The target is a HAD family hydrolase from Actinomycetes.

Target sequence: MAENRAVFFDIGDTLASPVFEAGLVARLAVYPFVPDVMARLRAAGGDDVELAVGLISNTGHATAAMMNDLLSESGLQALVDTDLCLFSSVEGLDKSQPAFFELARDRADVSAASCVFVGEDAAERAIAASVGFRVSPHPLHVLHLVETERSTNPHV
Starting binder sequence: MSDKELVDKIFEIADKIFDALKDPNASNEEIEKLLEEFRRLLSSLTGIDPETLDIITMMYAFLVRKVDERR

Co-folded model of the target and the binder:
Amino acid sequence: MAENRAVFFDIGDTLASPVFEAGLVARLAVYPFVPDVMARLRAAGGDDVELAVGLISNTGHATAAMMNDLLSESGLQALVDTDLCLFSSVEGLDKSQPAFFELARDRADVSAASCVFVGEDAAERAIAASVGFRVSPHPLHVLHLVETERSTNPHV
Amino acid sequence: MSDKELVDKIFEIADKIFDALKDPNASNEEIEKLLEEFRRLLSSLTGIDPETLDIITMMYAFLVRKVDERR
């Protein structure tokens, strides 16, 4: 059965390492495999199945403008759906709260079962799972899942 | 064990390594044992498609680097 899907990535230790200068995040050092993973995820979506890609991240005190600059300068902004980027410092929720994942689901306008949270923190994955999200510890793992599901359920 | 079951196991081990890397009390010996099991399972894959093998190989290389950085 073809359904629209959404994949929400954590940033730190999942897509990039934050680089700090004077106690502030100055840039995001994106892992070398990330652009290829995102391109392959987009290609794995079918003609009648939309695969949306977003972010869900705890961002301290960063403003929306600061996050937009960091994402643009790192190249991540071009790889994700801007309307599906959730930052705790902007939304007033964080990943310790099931409500943050519910907000992500609602913005993607899909069921929780059609959402995946990708992050290496097991406690955050447990919270996403409690909302009904599928979970993955790493971008390479979720890419494998999505590509395998496409192979077993090809659409015409 | 089928290649699908091996791949599922490999990603389960990767998740355990991620959890251990974030735990300051986890021993490097424990983490290195998990990484060796990952390598052993990867070496057991015989009929896997090139795209999946590519993904697992990239995962292994990434984990080796993260373990080396911990030392």

Every structure and outcome below is computed by a structure prediction model; none has been tested at the bench.

## Design 1: I55W

Q: How does I55W alter the way the binder recognises the target?

A: Recognition is predicted to worsen, by a large margin. Ile55 sits on the binder's helix 3, against the target's Leu140, Leu143 and His144. With Trp55 the model finds no binding position it can trust, so there are no new contacts to read. The likely problem is size: tryptophan is much bulkier than isoleucine. Ile55 stays.

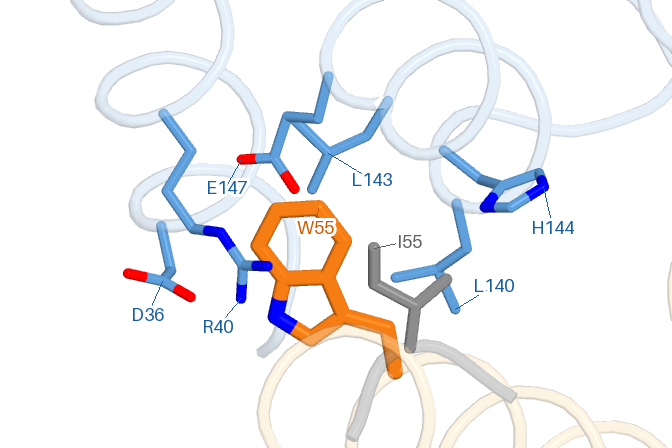
I55W laid onto the earlier design's pose, with the old side chain in gray, the new one in orange and target residues including Leu140, Leu143 and His144 in blue. Only one of the repeated predictions is pictured each time, with dashes for its possible hydrogen bonds; a bond that most other predictions lack is treated as absent in the text.

## Design 2: I55K

Q: Assume I55K were introduced instead. Is binding to the target predicted to drop?

A: Yes, it's predicted to drop a long way. Ile55 touches the target's Leu140, Leu143 and His144, and Lys55 leaves the model without a dependable placement. Lysine is long and charged, so it probably pays a price for being set against two leucines. The running best is still the starting design.

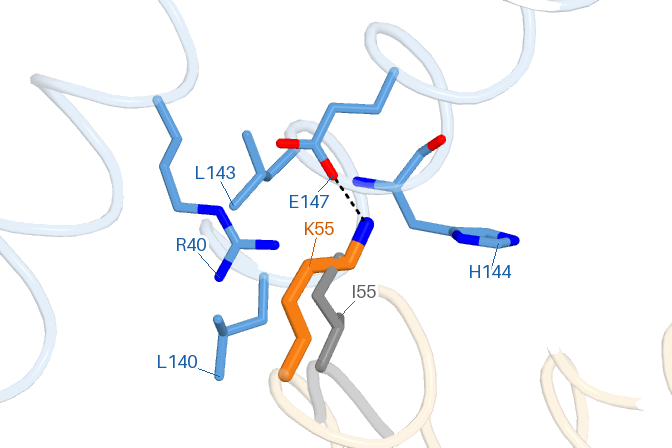
I55K, with the target's Arg40, Leu140, Leu143, His144 and Glu147 drawn.

## Design 3: V7M, D54R, M59S and F62V

Q: Do V7M, D54R, M59S and F62V, made together, favour binding or disfavour it?

A: They disfavour it, the prediction says, and plainly. Val7, on helix 1, touches the target's His144. On helix 3, Asp54 forms a salt bridge with the target's Arg40, Met59 meets His138 and Leu140, and Phe62 meets Tyr31, Phe33 and His138. None of these can be traced in the new design, whose pose is unreliable. D54R puts a positive charge where a negative one paired with Arg40, which may well hurt, but four swaps came together and the blame can't be divided. None is kept.

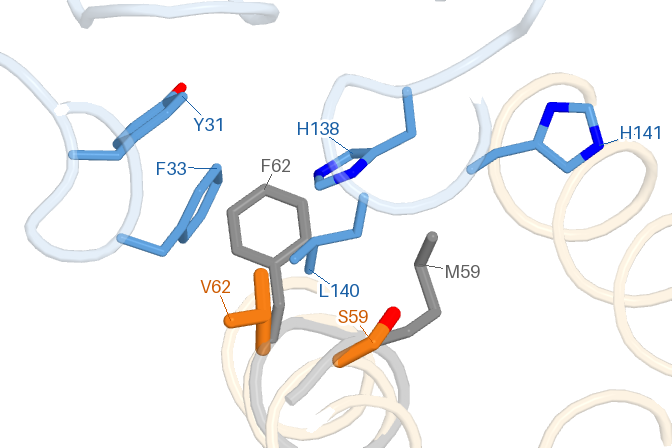
F62V and M59S laid onto the earlier design's pose, with the target's Tyr31, Phe33, His138, Leu140 and His141 drawn.

## Design 4: F11Y

Q: Tell me what F11Y does to affinity for the target.

A: It lowers the predicted affinity, and by a lot. Phe11, on helix 1, lies against the target's His141 and His144. Tyr11 differs only by a hydroxyl group, yet the model can no longer place the binder with confidence. Perhaps there is no good home for that extra polar group here, though without a trusted pose this is only a guess. Phe11 stays.

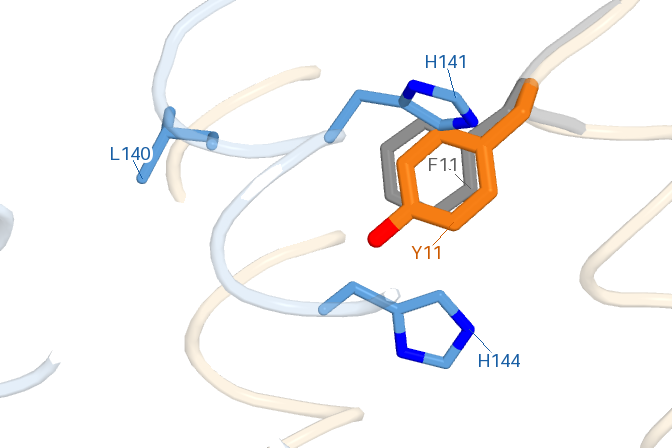
F11Y laid onto the earlier design's pose, with the target's Leu140, His141 and His144 drawn.

## Design 5: M59Y

Q: After M59Y, how well does this binder bind?

A: Probably much better than before, by prediction. Met59, on helix 3, touches the target's His138 and Leu140, and Tyr59 touches the same two residues. The list of contacts is therefore no guide to why the gain is so large. Tyr59 is carried forward into the running best.

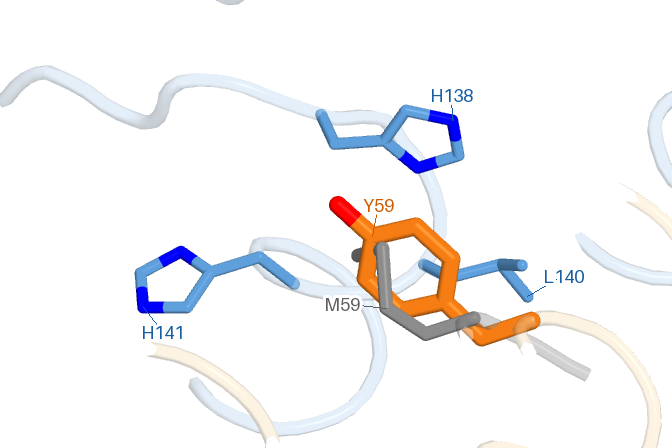
M59Y, with the target's His138, Leu140 and His141 drawn.

## Design 6: M58Q

Q: Sort M58Q into one of three bins: stronger binder, weaker binder, or no change.

A: Weaker binder, by a wide predicted margin. Met58, next door to Tyr59 on helix 3, rests on the target's Leu140. Gln58 is about as long but polar, and the predicted complex loses its trusted pose. The likely reason is that an amide is a poorer partner for leucine than methionine's nonpolar chain. Met58 stays.

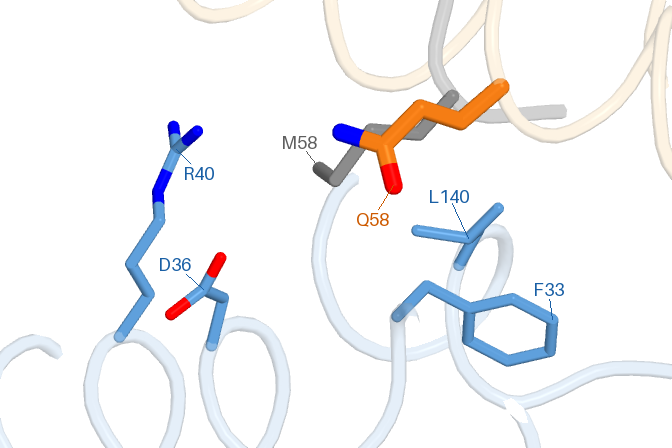
M58Q, with the target's Phe33, Asp36, Arg40 and Leu140 drawn.

## Design 7: Y59A

Q: How does Y59A alter the way the binder recognises the target?

A: Recognition is predicted to worsen greatly. Tyr59 covers the target's His138 and Leu140; Ala59 is little more than a stub, and no convincing pose comes back. The simplest inference is that alanine is too small to fill the space between helix 3 and these two residues. Tyr59 remains in the running best.

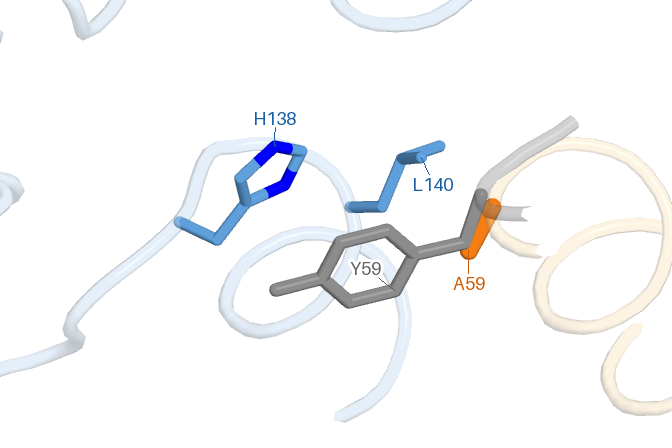
Y59A, with the target's His138 and Leu140 drawn.

## Design 8: V7L

Q: Suppose V7L were introduced. Is binding to the target predicted to drop?

A: Yes, and the predicted drop is large. Val7 lies near the start of helix 1 and touches the target's His144. Leucine is just as nonpolar and only slightly larger, yet the model loses its grip on how the two proteins meet. The extra bulk may be unwelcome, but one contact is thin evidence for so big a fall. Val7 stays.

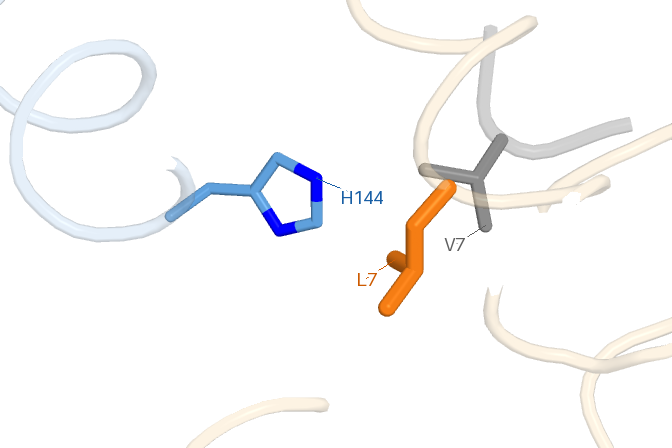
V7L, with the target's His144 drawn.

## Design 9: F11M

Q: Does F11M favour binding or disfavour it?

A: It disfavours it, with a large predicted loss. Phe11 touches the target's His141 and His144; Met11 touches Leu140 and His144, so His141 is given up. Around it, Asp54 loses its salt bridge with the target's Arg40, the backbone of Glu51 loses its hydrogen bond to Arg40, and Ile55 lets go of His144. In return, Asp8 gains a hydrogen bond to His144, Thr52 gains one to Arg40, and Met58 reaches Phe33. Losing the charged pairing with Arg40 probably matters. Phe11 stays.

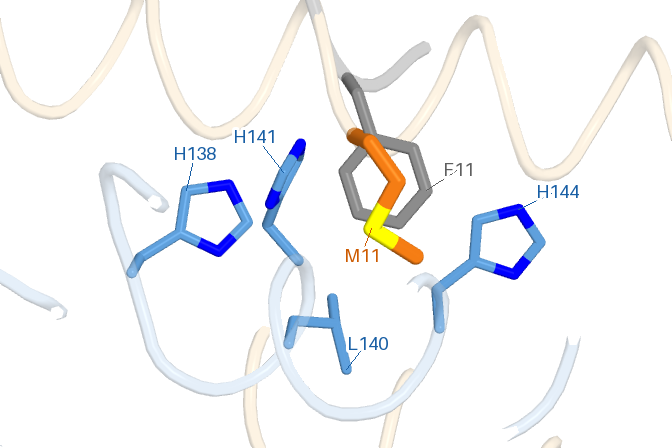
F11M, with the target's His138, Leu140, His141 and His144 drawn.

## Design 10: F18Y

Q: Tell me what F18Y does to affinity for the target.

A: It lowers it sharply, as predicted. Phe18, further along helix 1, lies against the target's Glu120 in the running best. With Tyr18 the binder has no reliable pose, so the contacts can't show what went wrong. The change is just one added hydroxyl, which hints that extra polarity is poorly tolerated here. Phe18 stays.

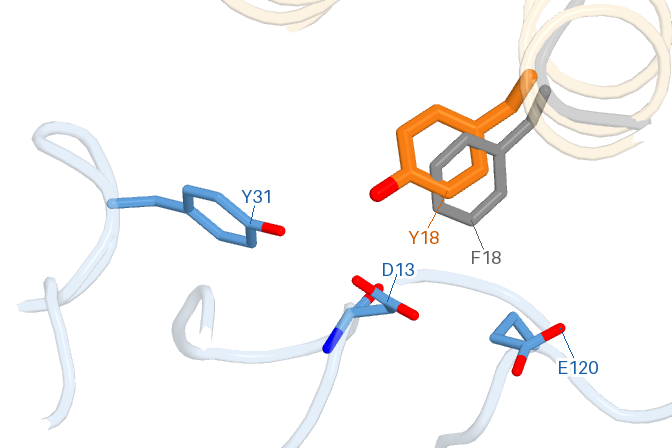
F18Y laid onto the earlier design's pose, with the target's Asp13, Tyr31 and Glu120 drawn.

## Design 11: Y59L

Q: After Y59L, how well does this binder bind?

A: Probably better than before, a plain predicted gain. Tyr59 touches the target's His138 and Leu140, while Leu59 keeps only Leu140. Phe62 also lets go of His138, but Phe11 now reaches Leu140 and Thr52 reaches His144. Leucine is a natural nonpolar match for Leu140, yet Met59 was nonpolar too and fell far behind Tyr59, so that can't be the whole story. Leu59 is carried forward.

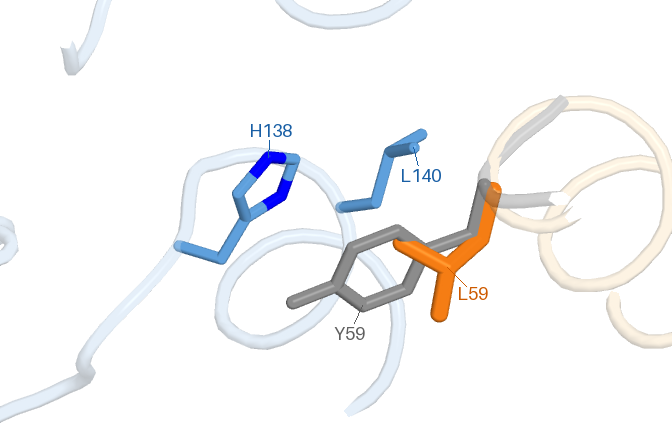
Y59L, with the target's His138 and Leu140 drawn.

## Design 12: F62H

Q: Which bin does F62H belong in: stronger binder, weaker binder, or no change?

A: Stronger binder, by a plain predicted margin. Phe62, on helix 3, touches the target's Tyr31 and Phe33, and His62 keeps both. Met58 gains a contact with Phe33 as well. Histidine is polar but still has an aromatic ring, which plausibly lets it stay against two aromatic neighbours. His62 is carried forward.

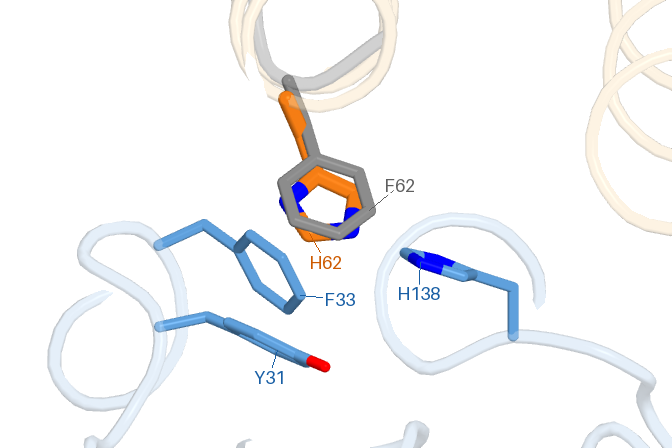
F62H, with the target's Tyr31, Phe33 and His138 drawn.

## Design 13: D15E, F18L, K22R and K66R

Q: How do D15E, F18L, K22R and K66R, made together, alter the way the binder recognises the target?

A: Recognition is predicted to improve, plainly. On helix 1, Glu15 keeps Asp15's contact with the target's Pro137 and adds a salt bridge with Arg125. Leu18 holds on to His138, as Phe18 did. Lys22 had a salt bridge with Glu120; Arg22 pairs with Asp121 instead and lies against both acids. On helix 3, Lys66 was only near Ser17 and Tyr31, whereas Arg66 forms a salt bridge with Glu120 and a hydrogen bond to the backbone of Asp13. Leu59 and His62 also regain His138, while Phe11 loses Leu140. Better charge pairing is a likely contributor, but no single swap can claim the gain. All four are carried forward.

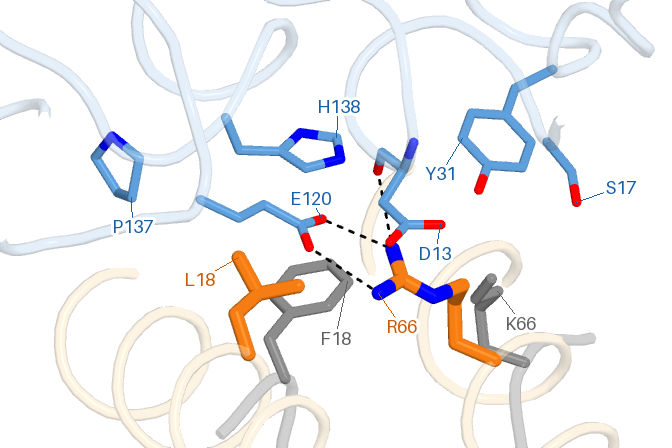
K66R and F18L, with target residues including Asp13, Tyr31, Glu120 and His138 drawn.

## Design 14: F11E, E15K, L18Q and R22V

Q: Assume F11E, E15K, L18Q and R22V were introduced together. Is binding to the target predicted to drop?

A: Yes, it's predicted to drop plainly. All four sit on helix 1. Phe11 touched the target's His141 and His144, Glu15 held Arg125 and Pro137, Leu18 met His138, and Arg22 engaged Glu120 and Asp121. The binder now settles in a different pose, and none of the four new side chains keeps a lasting contact. The set removes nonpolar surface and undoes two charge pairings, which probably explains the shift, though not which swap matters most. None is kept.

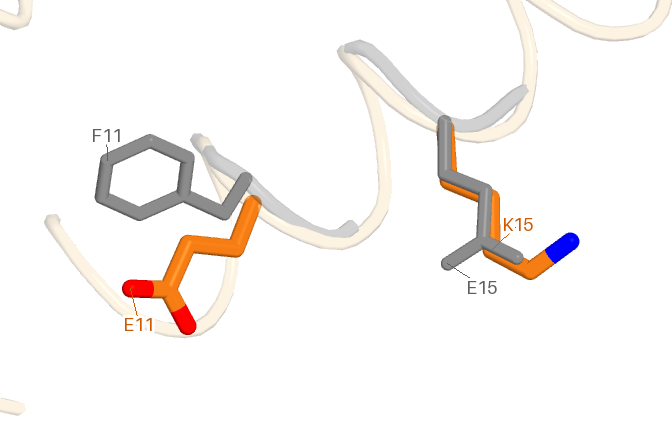
F11E and E15K, with the old binder laid onto the new pose and no target residue close enough to be drawn.

## Design 15: L59M

Q: Does L59M favour binding or disfavour it?

A: Neither, it seems; the prediction is about level. Leu59 and Met59 both touch the target's His138 and Leu140. They are similar in size and both nonpolar, so a near tie makes sense in this setting. The running best keeps Leu59.

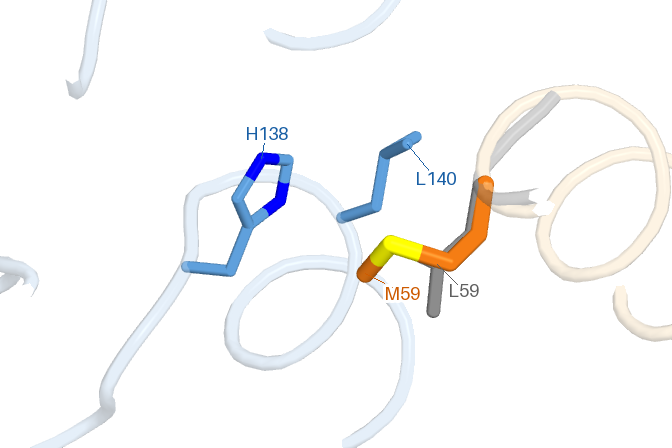
L59M, with the target's His138 and Leu140 drawn.

## Design 16: D19E

Q: Tell me what D19E does to affinity for the target.

A: It leaves the predicted affinity about where it was. Asp19, on helix 1, only grazes the target's Glu120 and Arg125. Glu19 does the same and brushes Ala122 too. The charge is unchanged and neither side chain makes a firm contact, so little difference is expected. Asp19 stays.

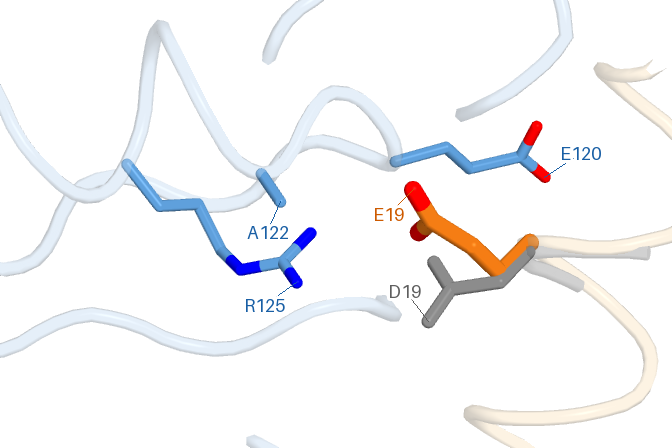
D19E, with the target's Glu120, Ala122 and Arg125 drawn.

## Design 17: F11L, M58Q, R65V and R66K

Q: After F11L, M58Q, R65V and R66K together, how well does this binder bind?

A: Probably less well than before, a plain predicted loss. Yet many contacts survive: Leu11 still meets the target's His141 and His144, Gln58 still meets Leu140, and Lys66 keeps both its salt bridge with Glu120 and its hydrogen bond to the backbone of Asp13. Arg65 had only a light touch on Tyr31, which Val65 loses. Thr52 drops His144, while Leu18 gains Glu120 and Pro137 and Asp19 gains a salt bridge with Arg125. The contacts don't account for the loss, and the swaps can't be separated. None is kept.

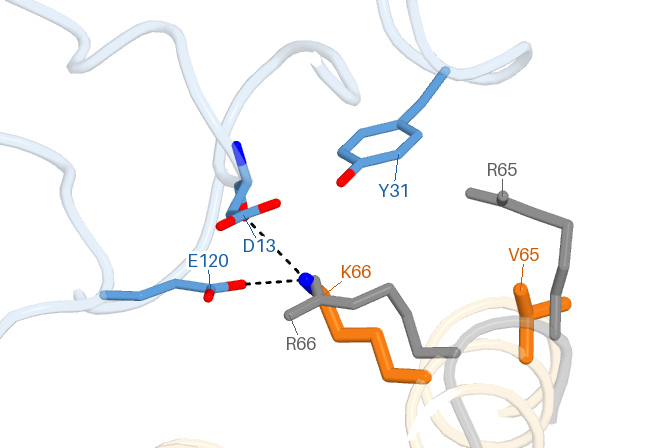
R66K and R65V, with the target's Asp13, Tyr31 and Glu120 drawn.

## The overall best

Q: Which design finishes in front?

A: The one carrying D15E, F18L, K22R, M59L, F62H and K66R relative to the start. It's predicted to bind far better than the starting design, with a confident interface.

Final binder sequence: MSDKELVDKIFEIAEKILDALRDPNASNEEIEKLLEEFRRLLSSLTGIDPETLDIITMLYAHLVRRVDERR

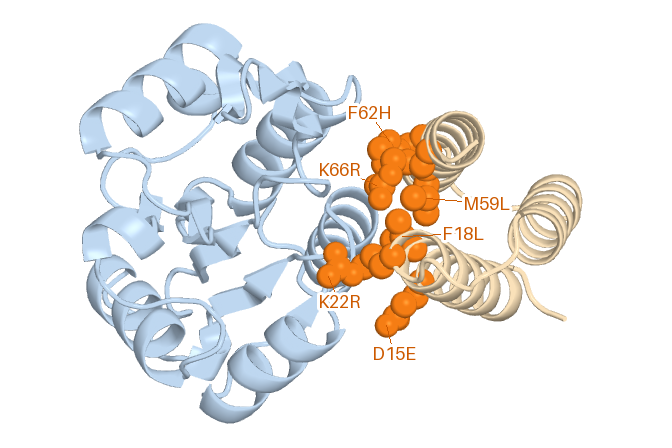
The whole final complex, with the target in pale blue, the binder in pale orange and the side chains that differ from the start as orange spheres.

## What this target wants from a binder

Q: Which positions carry the interface, and what does each need?

A: The predictions favour a nonpolar core facing the target's Leu140, Leu143, His141 and His144. Val7, Phe11, Ile55 and Met58 supply it, and every single swap tried at those four was predicted to be much worse. Position 59 favours a side chain with some bulk: leucine and methionine come out level in the later design, tyrosine did well earlier, and alanine failed badly. At position 62, an aromatic ring suits Tyr31 and Phe33, with histidine predicted to beat phenylalanine.

Around that core, charge should answer charge. Acids at 15 and 54 face the target's Arg125 and Arg40; arginines at 22 and 66 face its acidic Glu120 and Asp121. This advice is more tentative, because those positions changed only in groups. The same goes for leucine at 18, though tyrosine there was poor on its own.

Q: What is best avoided?

A: The predictions speak against lysine or tryptophan at 55, glutamine at 58, alanine at 59, and even a lone added hydroxyl at 11 or 18. Reversing the charges at 15 or 54 appeared only in groups that did worse, so it's a reasonable thing to avoid rather than a proven fault. Position 19 seems to tolerate either acid.